Tuning a nanobody against a HEPN domain protein

The starting design was a 126-residue nanobody set against a largely helical face of a HEPN domain-containing protein from the Bacteroidota/Chlorobiota group. All structures and binding changes described here were computed, not measured.

Target sequence: MNKSIDDLIKYRIERAFETLADARILADNSSWNSCINRLYYASFYCINALLIKNNIRTHTHNGCKSKFHAEFVKTGIIDKNFGKLYSDLFDWRQEGDYADFIAFDQTTVVPLLEQTENLIKAIEKLLK

Starting nanobody: QVQLVESGGGLVQAGGSLRLSCAASGRTSSLDAVGWFRQAPGKEREIVGAIILIYDAIYYADSVRGRVTISRDYAQNTVYLQMNSLKPEDTAVYYCAAAEYVSLIRLYRPEEYDYWGQGTQVTVSS

Residues are numbered sequentially along each chain, without an antibody numbering scheme. The nanobody's second and third binding loops, CDR2 and CDR3, supplied most of the interface. In CDR2, Y55 lay against the target's L85, L112 and Q115 and hydrogen-bonded to its D88, while the backbone of I58 paired with the target's T107 and T108. In CDR3, L104 and I105 covered a helix bearing the target's D88, D91, W92 and E95, and R106 formed salt bridges there. Elsewhere, the nanobody's D32 and R65 met opposite charges on the target's K84 and D105, respectively.

The first variant combined Y101R and L104V in CDR3 and was predicted to bind more weakly than the start. Y101 had rested on the target's K84, and L104 on its D88 and F104. Arginine beside lysine could be repulsive, and valine has less reach than leucine, but the variant could not be placed reliably, and neither mutation could be blamed alone.

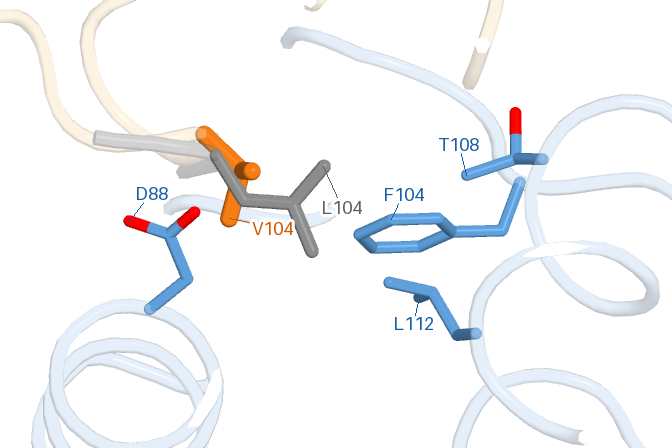
L104V near the target's D88, F104, T108 and L112, with the old side chain in gray, the new one in orange and target residues in blue. Dashes in these pictures mark polar contacts in a single prediction; the text follows the consensus of the predictions, so the two can differ.

R109Y, also in CDR3, was disfavored by the calculation. R109 had made no lasting contact with the target, and the tyrosine variant gave no dependable structure, so contacts did not explain the result. The starting sequence remained the working design.

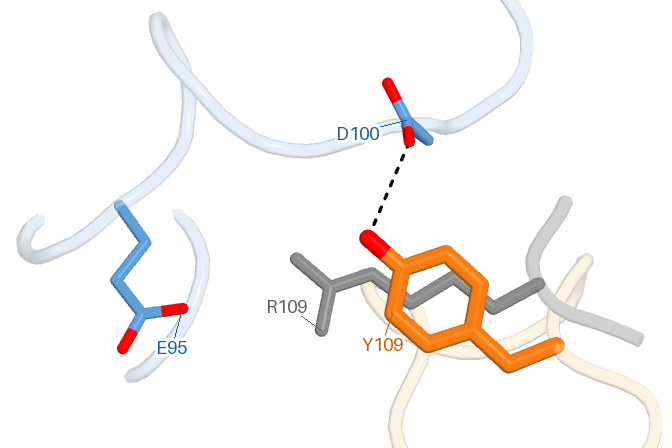
R109Y, shown with the target's E95 and D100.

L104G was predicted to bind more tightly and became the working design. Glycine gave up leucine's packing but kept the backbone hydrogen bond to the target's D88 and added one to its W92. Neighbors shifted too: the nanobody's Y59 reached the target's W92 and T108, I105 traded the target's W92 and E95 for Y98, and R106 lost its salt bridge to the target's E95. Glycine's flexibility may have let the loop settle differently in this sequence.

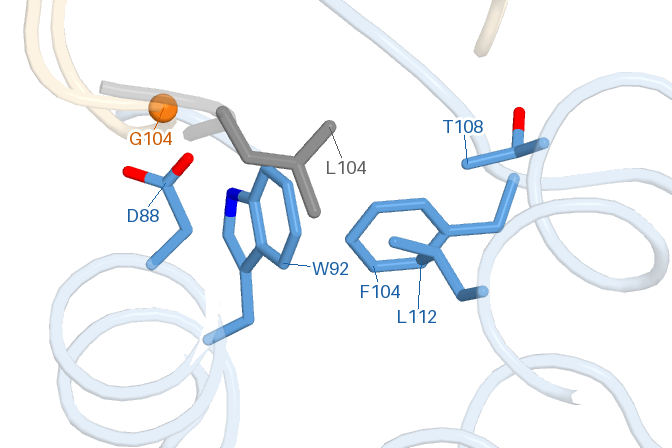
L104G among the target's D88, W92 and F104.

At the same position, G104E was expected to give a much weaker binder. Glycine's backbone had bonded to the target's D88 and W92, whereas the glutamate variant had no convincing placement. Bringing a negative side chain so close to an aspartate was a plausible cause.

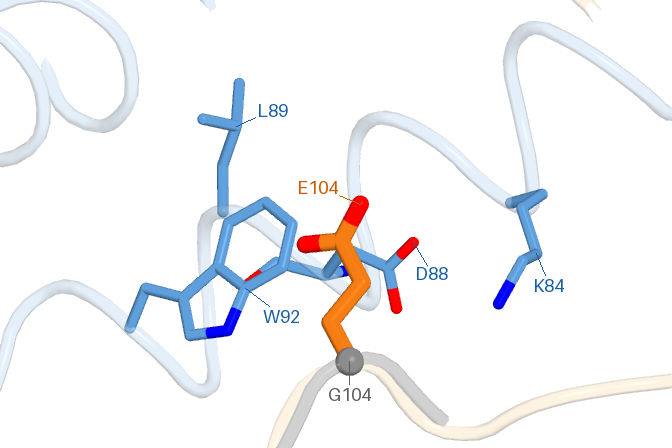
G104E laid onto the earlier design's pose, near the target's K84, D88 and W92.

The calculation strongly disfavored Y108L. In the working design, this CDR3 tyrosine lay against the target's Y98 and F101. Leucine is hydrophobic but lacks a flat ring, and so may have suited those aromatic partners poorly, although its own contacts remained uncertain.

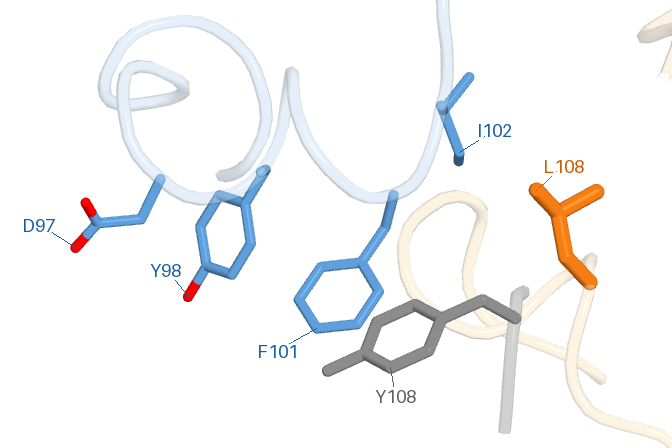
Y108L beside the target's Y98, F101 and I102.

Pairing Y55N with I58T in CDR2 gave a variant predicted to bind far more weakly. Y55 had covered the target's L85 and L112 while hydrogen-bonding to its D88, a combination that the short, polar asparagine would struggle to reproduce. I58 had held the target's T107 and T108 through its backbone, which threonine could in principle also do. That made Y55N the likelier culprit, but no reliable structure emerged and the mutations were not tested separately.

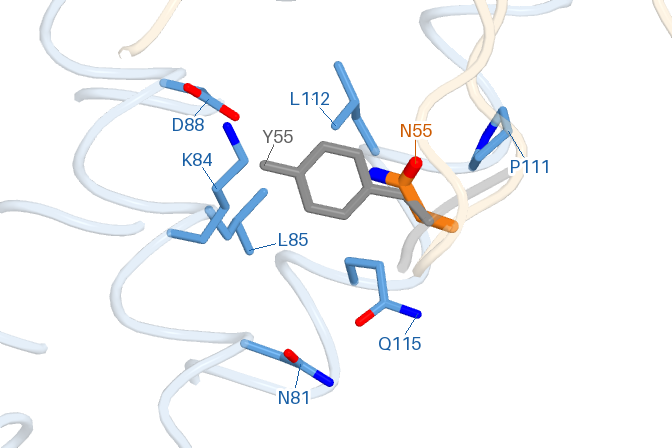
Y55N laid onto the earlier design's pose, with the target's L85, D88, L112 and Q115.

With I105F in CDR3, the nanobody was expected to be a much weaker binder. Isoleucine had fitted against the target's D91 and Y98. The larger, rigid phenyl ring may have been hard to accommodate, though the modelled complex was too uncertain to show this.

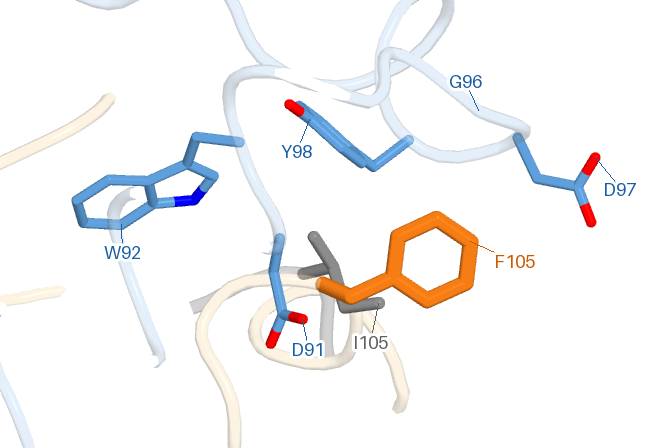
I105F near the target's D91, W92 and Y98.

Y108I was predicted to bind more weakly. There was no trustworthy picture of what replaced tyrosine's contacts with the target's Y98 and F101. Both leucine and isoleucine had now fallen short, suggesting that hydrophobicity alone was not enough at this position.

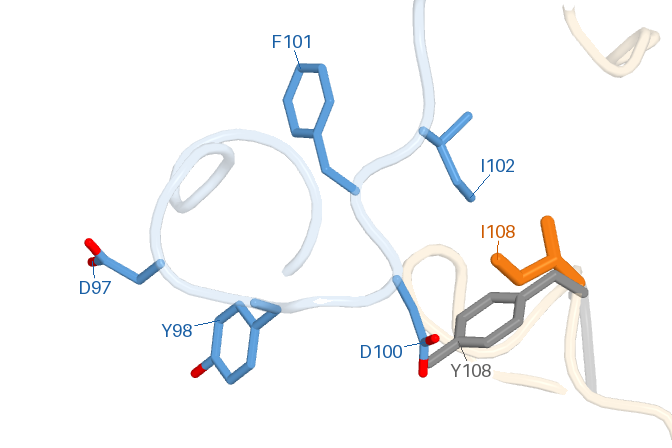
Y108I with the target's Y98, D100, F101 and I102.

I58L in CDR2 and S103R in CDR3 were together favored by the calculation, and both entered the working design. L58 kept backbone hydrogen bonds to the target's T107 and T108 and added packing against T107. Where S103 had only grazed the target's K84 and D88, the long, positive arginine formed a salt bridge with its D91, a natural match for this acidic helix. The nanobody's I105 also regained the target's W92. Either mutation, or both, could have supplied the gain.

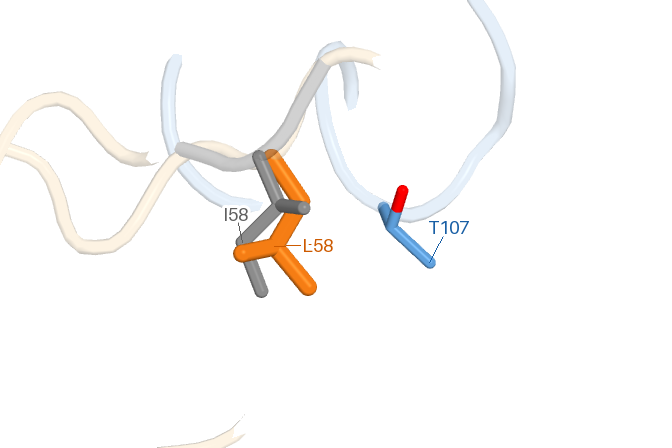
I58L next to the target's T107.

Tried again in this background, I105F was expected to make a weaker binder. Phenylalanine kept isoleucine's contacts with the target's D91 and Y98 but lost W92. Elsewhere, the nanobody's Y55 reached the target's Q115 and its G104 bonded to the target's W92, while its R103 came near the target's positively charged K65. Both attempts suggested that isoleucine's compact, branched shape fitted better than a ring.

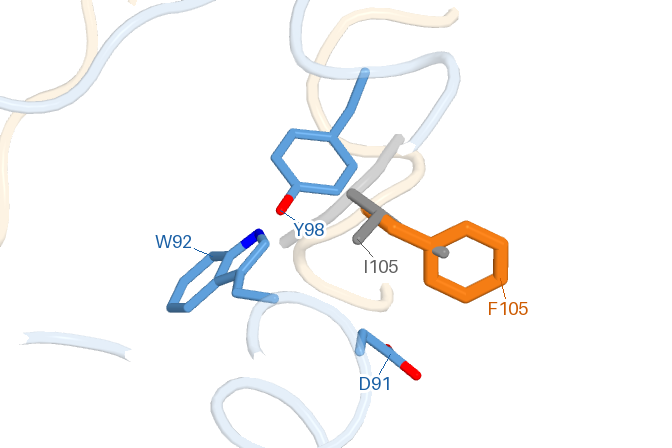
I105F alongside the target's D91, W92 and Y98.

The adjacent CDR2 mutations A57L and L58R were disfavored as a pair. L57 kept alanine's contact with the target's T108 and extended to its L112. R58, however, only brushed the target's T108, losing the backbone hydrogen bonds and packing that L58 had made. The nanobody's Y59 also came away from the target's W92 and F104, and its Y108 from the target's Y98. Added bulk at either mutated position may have displaced the CDR2 backbone.

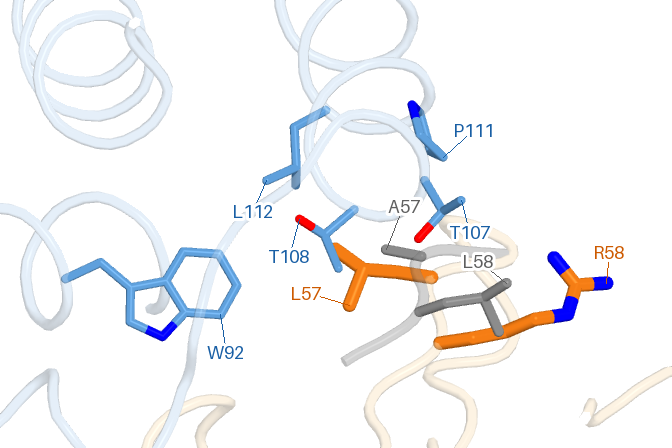
A57L and L58R with the target's T107, T108, P111 and L112.

The CDR2 variant I54H was predicted to bind more weakly. Isoleucine had touched the target's N81 and K84, but histidine kept only N81. A new contact between the nanobody's I105 and the target's E95 apparently did not compensate. Lysine has a long hydrocarbon stem, which probably suited isoleucine better than a polar ring.

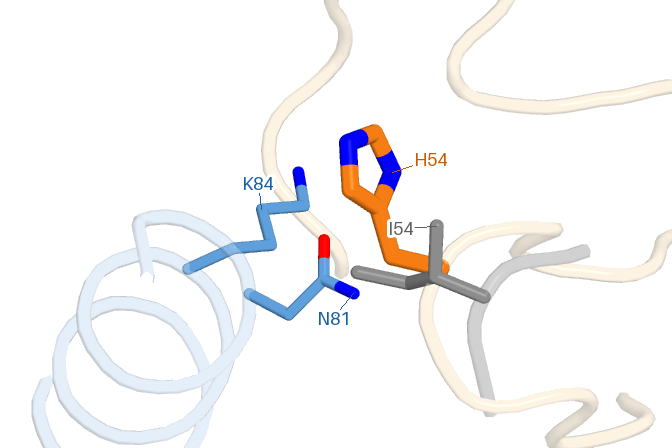
I54H beside the target's N81 and K84.

Y101L with R103Y left predicted binding about the same, so the working design was kept. L101 rested on the target's K84, as tyrosine had. Y103 exchanged the salt bridge to the target's D91 for packing against its K84 and S87, and the nanobody's Y55 gained packing against the target's D88. The added surface contact may have offset the lost charge pair.

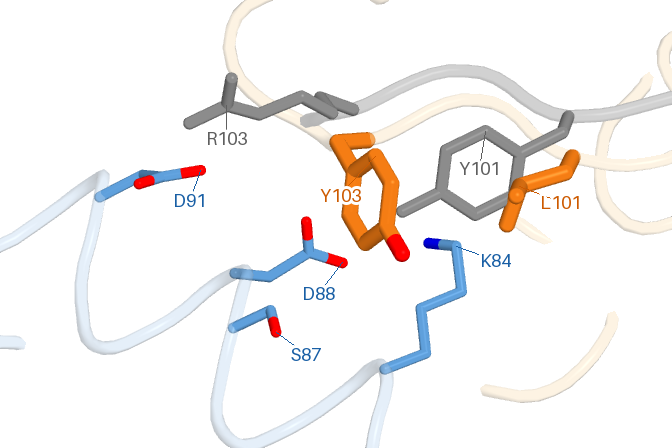
R103Y and Y101L near the target's K84, S87, D88 and D91.

G104K was heavily disfavored by the calculation. Glycine's backbone had bonded to the target's D88, and no credible arrangement was found for the lysine variant. A positive charge might seem suited to the nearby acids, but both charges had now fared badly here, perhaps because the target's W92 and F104 made the site too hydrophobic.

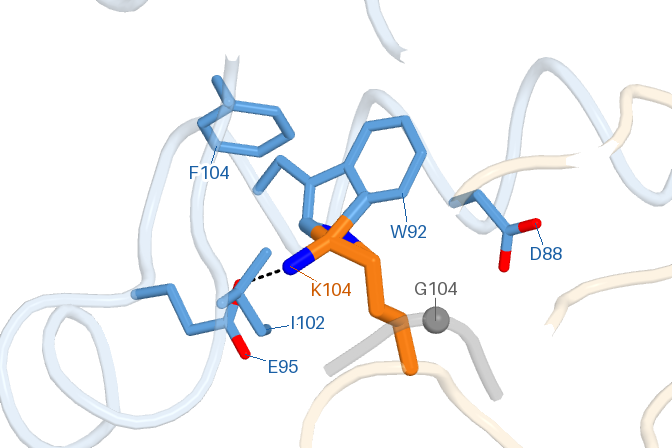
G104K among the target's D88, W92, E95 and F104.

G104L, which restored the original residue, was expected to give a stronger binder and was carried forward. Leucine kept the backbone bond to the target's D88 and again lay against its D88 and F104. The nanobody's A57 gained the target's P111, and its L58 added a backbone bond to the target's T107. In exchange, the nanobody's Y59 and Y108 shed some packing, and its R103 approached the target's K65. Glycine had been preferred before I58L and S103R arrived, so those mutations may have changed which residue fitted best.

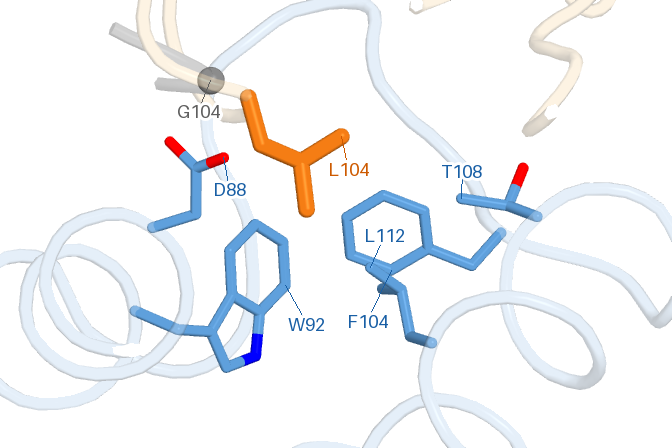
G104L with the target's D88, W92, F104 and T108.

A57S made no appreciable difference to predicted binding and was not kept. Serine, only a little larger than alanine, sat against the same target residues, T108 and P111. The nanobody's Y60 and D62 gained backbone bonds to the target's A103 and F101, while the losses included the salt bridge from its R65 to the target's D105 and a backbone bond from its L58 to the target's T107. These shifts seemed to cancel.

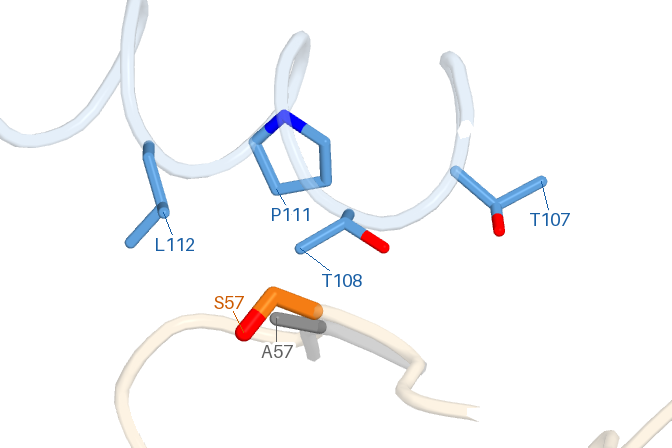
A57S near the target's T107, T108 and P111.

The best design overall was the one produced by G104L, which differed from the start only by I58L and S103R. It was predicted to bind much more tightly than the starting nanobody, with moderate confidence in the modelled interface.

Final nanobody: QVQLVESGGGLVQAGGSLRLSCAASGRTSSLDAVGWFRQAPGKEREIVGAIILIYDALYYADSVRGRVTISRDYAQNTVYLQMNSLKPEDTAVYYCAAAEYVRLIRLYRPEEYDYWGQGTQVTVSS

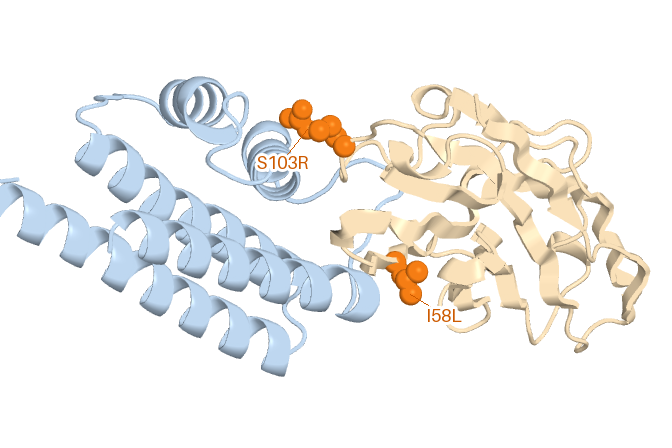
The whole final complex, with the target in pale blue, the nanobody in pale orange and side chains that differ from the start as orange spheres.

Against this target, the predictions favored a CDR2 with tyrosine at 55, able to cover the target's L85 and L112 while hydrogen-bonding to its D88. Around it, they favored isoleucine over histidine at 54, a small alanine or serine at 57, and an intact backbone pairing from 58 to the target's T107 and T108. Leucine at 58 did well together with arginine at 103, which reached the target's D91, although tyrosine at 103 served about equally when combined with leucine at 101.

In the rest of CDR3, the calculation preferred isoleucine at 105 against the target's D91 and W92, and tyrosine at 108 beside its F101 and I102. Position 104 took leucine or glycine depending on the surrounding sequence, a reason to revisit earlier choices as a design changes. The changes predicted to be worth avoiding were a charge of either sign at 104, phenylalanine at 105, an aliphatic replacement at 108, tyrosine at 109, and added bulk at 57 and 58 together.